The target is a putative outer surface protein from Hyphomonas.

Target sequence: MYFTAPSSAQQGDRIQVTVNGLPNGTEGVKFITSGNSGIDIVTASGGSASFTISLDLPGTTTIEAIAQDKYGGTLASISHAISVKDKSFDAAAAPLHRFGMGGSLSGISEAIVGTLTDIYAQGSGEAEQVEFSASNADMGWMMPVQISPGGSTSASVRLNSEGTATIYAKFMDKLGNVLGQASHAIRVVADPAKKQGSTDLAALMNSRAEDILRRLGNKS

Starting binder sequence: SPNLKAFDLDQFSAVMRAVQNGDFAEVEKIMDKMSQEQFDAFFDMFYLILATVDEVPEEYREAFEKFAKFANEIFVDTYHVIMKRRKAQ

This is the structural model for those sequences.
Amino acid sequence: MYFTAPSSAQQGDRIQVTVNGLPNGTEGVKFITSGNSGIDIVTASGGSASFTISLDLPGTTTIEAIAQDKYGGTLASISHAISVKDKSFDAAAAPLHRFGMGGSLSGISEAIVGTLTDIYAQGSGEAEQVEFSASNADMGWMMPVQISPGGSTSASVRLNSEGTATIYAKFMDKLGNVLGQASHAIRVVADPAKKQGSTDLAALMNSRAEDILRRLGNKS
Amino acid sequence: SPNLKAFDLDQFSAVMRAVQNGDFAEVEKIMDKMSQEQFDAFFDMFYLILATVDEVPEEYREAFEKFAKFANEIFVDTYHVIMKRRKAQ
Repeated sequence: MYFTAPSSAQQGDRIQVTVNGLPNGTEGVKFITSGNSGIDIVTASGGSASFTISLDLPGTTTIEAIAQDKYGGTLASISHAISVKDKSFDAAAAPLHRFGMGGSLSGISEAIVGTLTDIYAQGSGEAEQVEFSASNADMGWMMPVQISPGGSTSASVRLNSEGTATIYAKFMDKLGNVLGQASHAIRVVADPAKKQGSTDLAALMNSRAEDILRRLGNKS
Repeated sequence: SPNLKAFDLDQFSAVMRAVQNGDFAEVEKIMDKMSQEQFDAFFDMFYLILATVDEVPEEYREAFEKFAKFANEIFVDTYHVIMKRRKAQ
């Protein structure tokens, strides 16, 4: 197995990742991307599997490809690292304002569309304010939130759109000086129950199973 | 060649309904009743459906594929939980 993928990219780039030379018996490949807990399973074709990913987090993105049999048993795995350059920071300005300084963000990494969820900000010992913002999601607050030094807070975000929602936090001291930034990506997927209100996807799956049984006929 | 002799359409239908409803405890309950032969046929059928996604009407194909990929994750995780439990007995 080997990757065909870039080793570096800019923040916000969309890239294609391919794994080649899949073992015999591979039914699919599970791709696991750091900073994105969404699992992409791609059906193997011609000894290869491909998917496209947005690189929304600066730093090192690690992609693990797991070749799987039909029961999800691991046949082989390899990893690939991508260095993602932070588009928000000029190298000349970096000594005063560093990614990951001031605090961190955490929360769910995958949700159904329409979900209201909390994102948690953990401040450093110097952070006393957190300013949240979001891409491809709705937040209720645009004003900085006060925290105790080394404390934490949360903000609610509504995930209204399929795709990648990215939550940003600007960590500031008591006076509003920016200490650093953090981000957290959420994979937003269709609600299988609610989207199926206009389309009964379970019934469609059952119809496909019936059709396959019919085509294979009364063969054993 | 897939062997679908042990395939149970009613069982498959019940599992798919449970996935659609987000009732993952019901998914495990149904799957825990399967024999190994039923598991084999269940996964063979499921992967045949995935292999023929181009036969789904185009207006539903994207939603169908997303649902199927979601369901696959649930079934794989559930299968391994059941197998680990059965080995512990």

All structures and outcomes here are computed predictions, and none has been tested by experiment.

The first trial made three swaps in the starting binder: R17K, I49M and F70Q. Carrying them, the binder was predicted to interact more weakly with the target. Its Arg17 had formed a salt bridge with target Asp200, and Ile49 had packed against target Met205, Arg208, Ala209 and Ile212, while Phe70 had no steady partner. The variant could not be placed reliably, so the cause stayed unclear. The starting binder remained the working design.

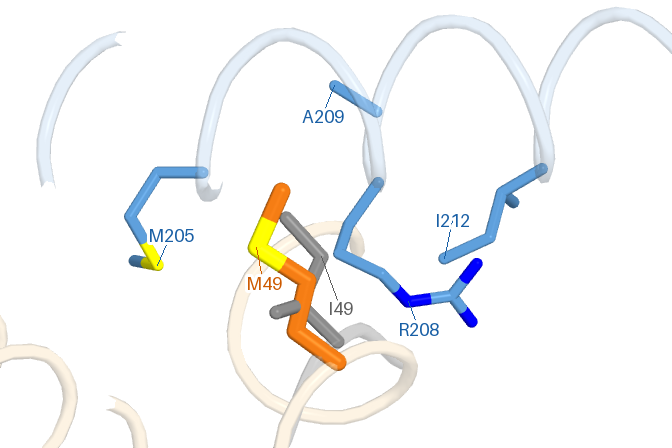
I49M beside target Met205, Arg208, Ala209 and Ile212, with the old side chain gray, the new one orange and target residues blue. These views use one predicted model apiece and draw its polar contacts as dashes; the description keeps to bonds found in a majority of the models.

With T52I, in the binder's third helix, the target was expected to be held about as tightly. Thr52 had hydrogen-bonded to target Arg208. Isoleucine has no hydroxyl for that bond and instead packed against target Ile212 in a shifted pose. The nonpolar contact may have offset the lost polar one. The swap was not kept.

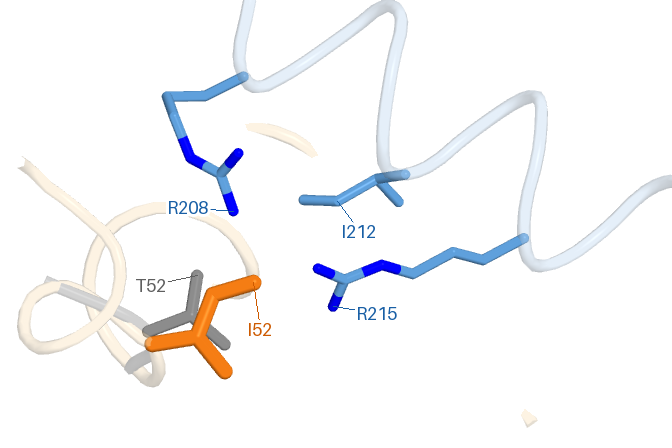
T52I with target Arg208, Ile212 and Arg215.

The L9K, M16S and I49V variant was compared with the working design, and its predicted binding was about equivalent. Binder Leu9 had rested on target Glu210, and Met16 on Ala202 and Met205, but the new lysine and serine only grazed the target. The smaller Val49 kept target Arg208 and Ile212 while losing Met205 and Ala209. The pose shifted, and the contacts do not explain why thinner packing cost so little. None of these swaps was retained.

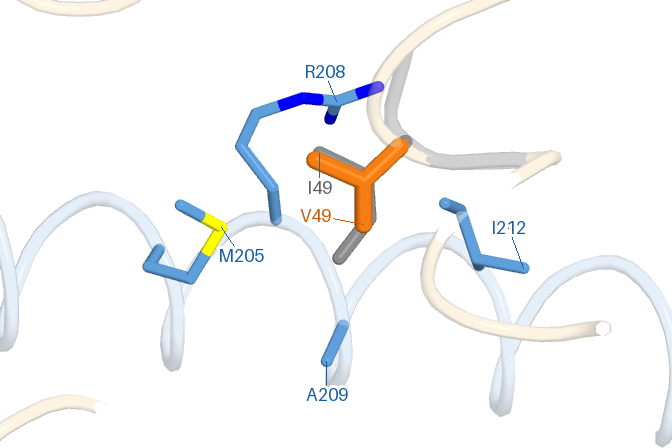
I49V with target Met205, Arg208, Ala209 and Ile212.

Modelled binding after Q36Y and E55Q, both in the third helix, remained comparable. Binder position 36 had no steady contact either way. Glu55 had formed salt bridges with target Arg208 and Arg215 but also sat near the like-charged Asp211. In a shifted pose, Gln55 hydrogen-bonded to the same arginines, so relief from repulsion may have balanced the lost charge pairing. The working design stayed as it was.

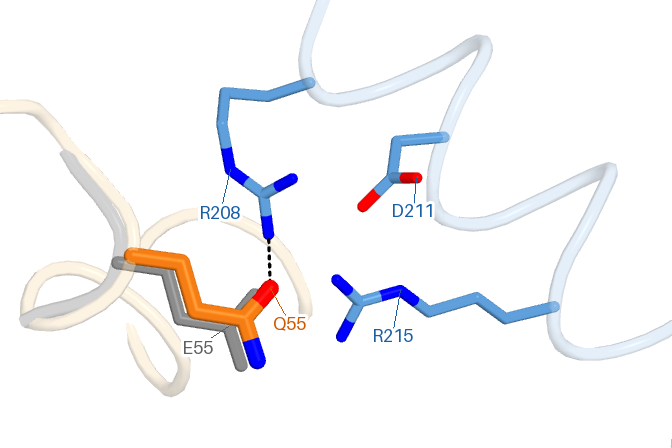
E55Q with target Arg208, Asp211 and Arg215.

P2Q, F12R and V76L together weakened predicted binding. Of the binder residues replaced, only Phe12 in the first helix had touched the target steadily, packing on Met205 and Ala209. A charged arginine is a poor match for that nonpolar patch and is the likeliest cause. However, the swaps were not separated, and the variant had no dependable pose. All were dropped.

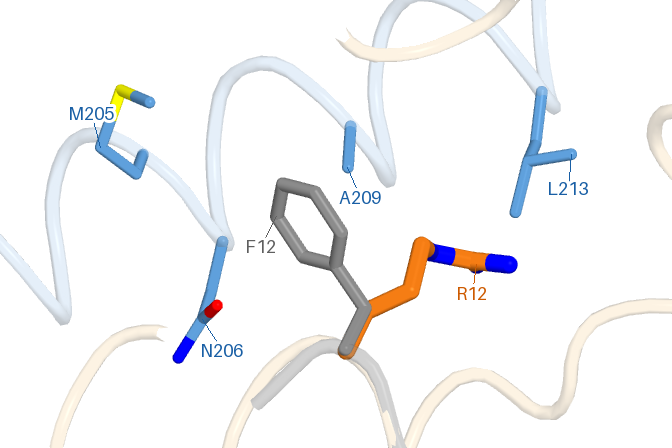
F12R with target Met205, Asn206, Ala209 and Leu213.

Carrying L9F and D44H, the binder formed a predicted interaction that roughly matched the working design's. Leu9 had packed on target Glu210, and in a shifted pose the larger phenylalanine also reached Asn206 and Ala209. Binder position 44 made no steady contact before or after. The broader packing brought no evident benefit, and the pair was set aside.

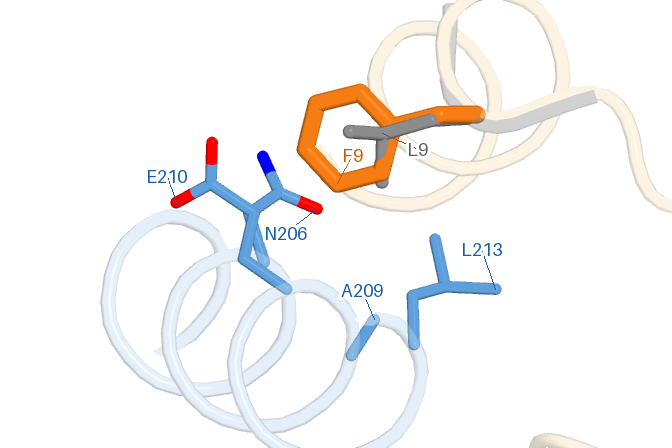
L9F with target Asn206, Ala209, Glu210 and Leu213.

With Q20E, in the first helix, the target was expected to be held far more tightly. Gln20 had packed on target Ala202 and hydrogen-bonded to its backbone. Glu20 kept the packing, but the pose shifted, and the backbones of binder Val19 and Glu20 now hydrogen-bonded to Arg158 on a target strand. Binder Phe24 also gained target Asp138, and Lys66 gained Leu116.

Glutamate cannot donate a hydrogen bond as glutamine does, and losing that tether may have favored a pose reaching the target's strands and loops. The benefit seems indirect, since the new charge formed no salt bridge and lay near target Asp200. Q20E entered the working design.

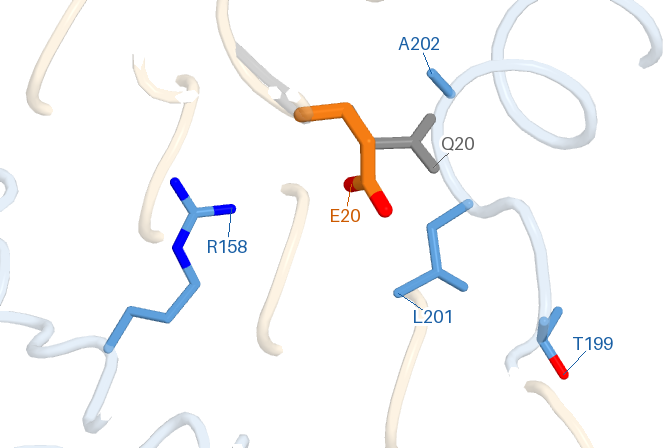
Q20E with target Arg158, Thr199, Leu201 and Ala202.

The E55A and K69N variant was set against this new working design, and its predicted binding was far worse. Binder Ala55 merely packed on target Arg208, giving up the salt bridges to Arg208 and Arg215. Lys69, in the fourth helix, had formed a salt bridge with target Asp118 and a hydrogen bond with Ser154, whereas the shorter, neutral asparagine found no steady partner. The pose moved, losing the contacts with target Arg158 and Asp138. Either swap could have been responsible, and both were discarded.

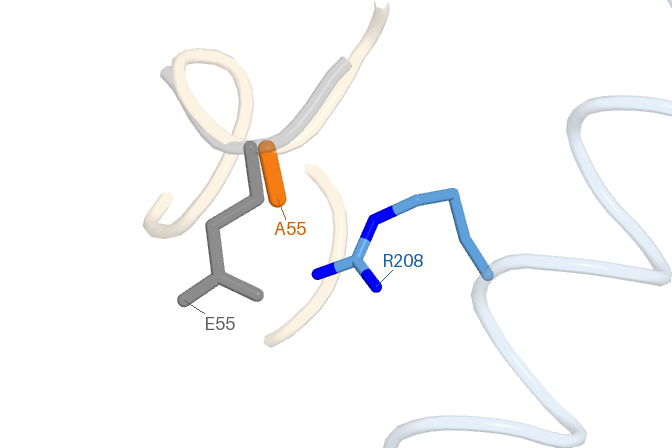
E55A with target Arg208.

Computed binding after L4M, L48M and F64V deteriorated sharply. Binder Met4 packed on target Leu213, which Leu4 had only brushed, and Met48 added Leu216 to its predecessor's contact with Ile212. But where Phe64 had spanned target Leu204, Met205 and Arg208, valine reached only Leu204. Binder Glu20 moved from target Arg158 to Leu201 and Ala202. Removing the large ring plausibly unsettled the pose, though that swap was not isolated. The working design was unchanged.

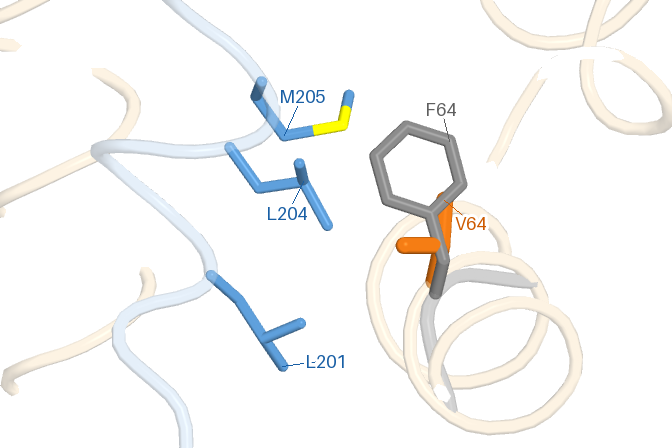
F64V with target Leu201, Leu204 and Met205.

E20L and M45L greatly weakened predicted binding. Binder Leu45 packed on target Ala209, Ile212 and Leu213 just as methionine had, and Leu20 still touched Ala202. Yet the pose shifted, and the contacts with target Arg158, Asp138 and Leu116 that had arrived with Q20E disappeared. This points toward position 20. Leucine, like glutamate, lacks glutamine's donor, so removing that group seems insufficient and the acidic side chain itself may matter. Neither swap was kept.

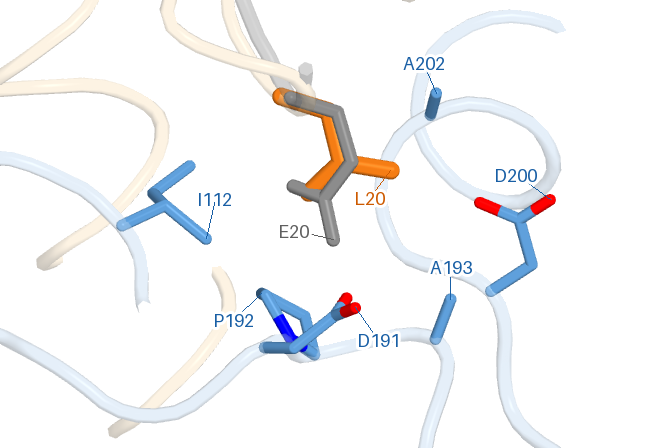
E20L with nearby target residues, including Asp200 and Ala202.

Carrying K69R and E73K in its fourth helix, the binder was predicted to interact far more weakly. Lys69 had engaged target Asp118 and Ser154. Glu73 had nestled among target Gly140, Trp141, Ala155 and Ser156, hydrogen-bonding to Trp141 and Ser156. Neither replacement held a steady contact, and the shifted pose also lost the salt bridge from binder Arg17 to target Asp200. Lysine cannot accept hydrogen bonds as glutamate does, which may have dislodged the helix, although the bulkier Arg69 could share the blame. Both swaps were rejected.

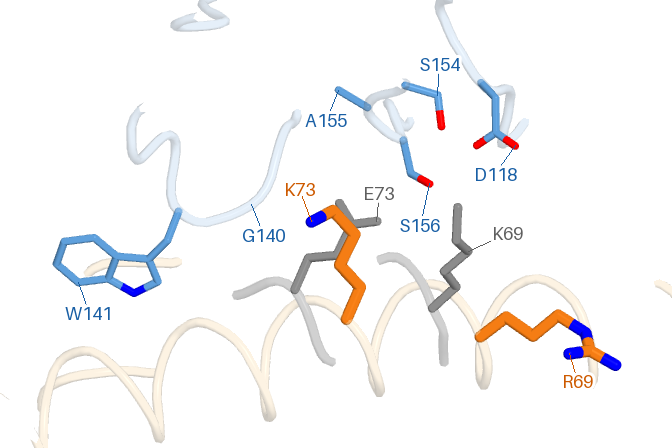
E73K and K69R with target Asp118, Gly140, Trp141, Ser154, Ala155 and Ser156.

With R17K and F64A, the target was expected to be held much more weakly. Binder Lys17 kept the positive charge but not the salt bridge to target Asp200. Ala64 scarcely reached target Leu204 and Met205, which the phenylalanine had covered, and the pose again slipped away from Arg158 and Asp138. Both variants with Lys17 and both with a smaller residue 64 fared worse, suggesting that reach and bulk matter here, though each carried other swaps. The pair was dropped.

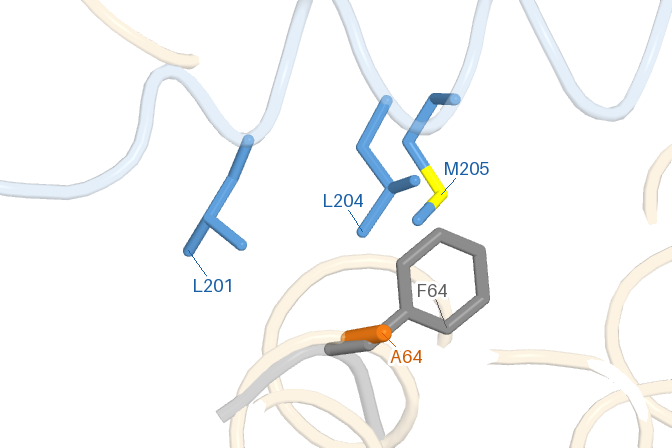
F64A with target Leu201, Leu204 and Met205.

The E73Q and D77N variant was compared with the working design, and its predicted binding was better. Both swaps turned fourth-helix acids into amides. Gln73 kept a hydrogen bond to the backbone of target Ser156 and traded those with Trp141 for one to the Met139 backbone. Asp77 had bonded to the backbones of target Met142 and Met143, while Asn77 bonded to those of Trp141 and Met143. Binder Glu28 also gained a hydrogen bond to target Trp141, although Phe70 and Val76 lost some packing.

Amides can both donate and accept hydrogen bonds and are easier to bury than acids, which may suit this uncharged stretch of loop. The swaps were carried forward together, with their separate contributions unknown.

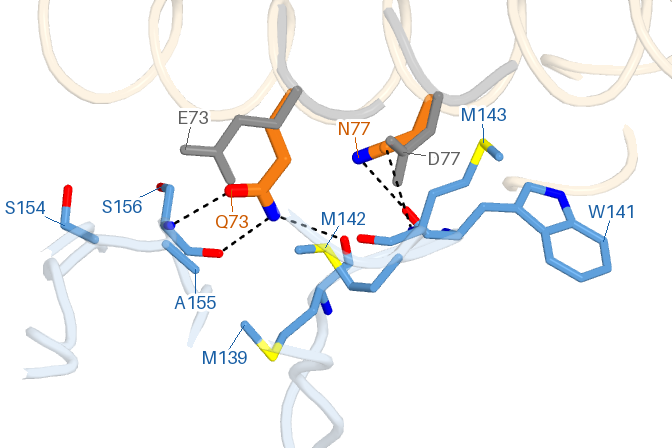
E73Q and D77N with target Met139, Trp141, Met142, Met143 and Ser156.

Modelled binding after A25D, I74V and V81R improved. In the binder's second helix, Ala25 had no steady contact, but Asp25 hydrogen-bonded to target Trp141 as Glu28 let go of it. Val81 had hardly reached target Met143, whereas the long arginine packed on both Trp141 and Met143. Binder position 74 only skimmed the target before and after. Closer enclosure of the tryptophan is a plausible explanation, though no single swap can be credited. All three joined the working design.

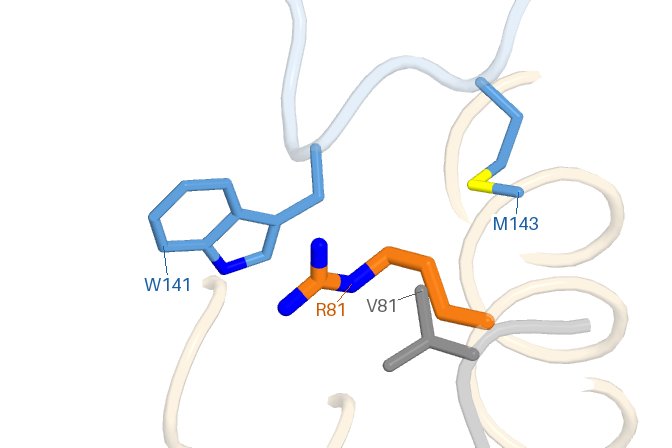
V81R with target Trp141 and Met143.

M16Q and E55H weakened predicted binding. Binder Gln16 still packed on target Ala202 and Met205, but brought a polar group to a nonpolar spot. His55 hydrogen-bonded to target Arg208 and gave up the salt bridges with Arg208 and Arg215. Either could have hurt, although Ser16 and Gln55 had each been tolerated in variants of the starting binder, so any such demand may depend on the pose. The swaps were not adopted.

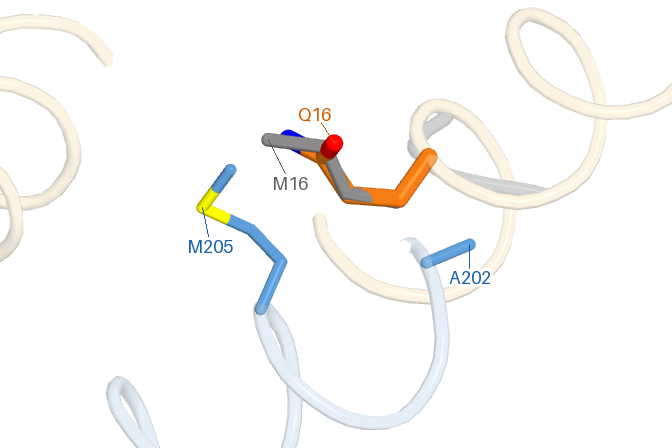
M16Q with target Ala202 and Met205.

Carrying L9F alone, the binder formed a predicted interaction about equal to the working design's. Phe9 kept leucine's contacts with target Glu210 and Leu213 and added Asn206 and Ala209, while binder Ser13 gained a hydrogen bond to Asn206. As before, extra contact here brought no clear gain, and leucine stayed.

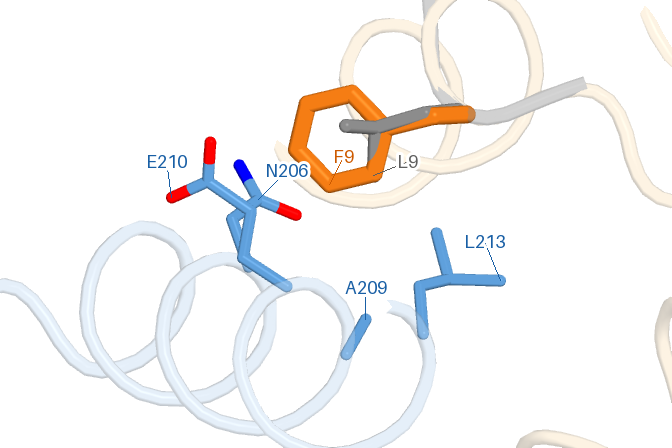
L9F with target Asn206, Ala209, Glu210 and Leu213.

The best design overall carried Q20E, A25D, E73Q, I74V, D77N and V81R. It was predicted to bind far better than the starting binder, with a confidently modelled interface.

Final binder sequence: SPNLKAFDLDQFSAVMRAVENGDFDEVEKIMDKMSQEQFDAFFDMFYLILATVDEVPEEYREAFEKFAKFANQVFVNTYHRIMKRRKAQ

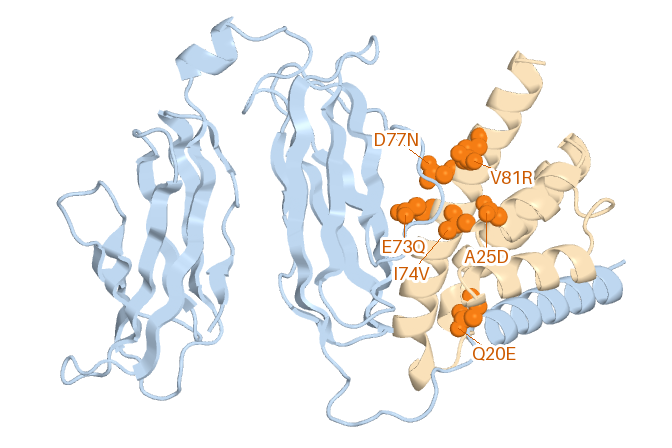
The whole final complex, with the target pale blue, the binder pale orange and side chains that differ from the start shown as orange spheres.

The predictions favor a binder that covers the target's helical surface from Leu201 to Leu216 and also reaches the nearby strands and loop. On the helix, they favor nonpolar side chains at binder positions 16, 45 and 49 and aromatic rings at 12, 64 and 67, flanked by Arg17 against target Asp200 and Glu55 against target Arg208 and Arg215. Positions 9 and 52 appear more forgiving.

The clearest single preference is glutamate at binder position 20, which supported backbone hydrogen bonds to target Arg158. Beyond it, the predictions favor Lys69 opposite target Asp118, amides at 73 and 77 along the target backbone, and Asp25 and Arg81 around target Trp141. Although these were tested only in combinations, they argue against shrinking Phe64, putting a charge at 12, placing leucine at 20 or lysine at 17 or 73, replacing Lys69, and putting alanine or histidine at 55.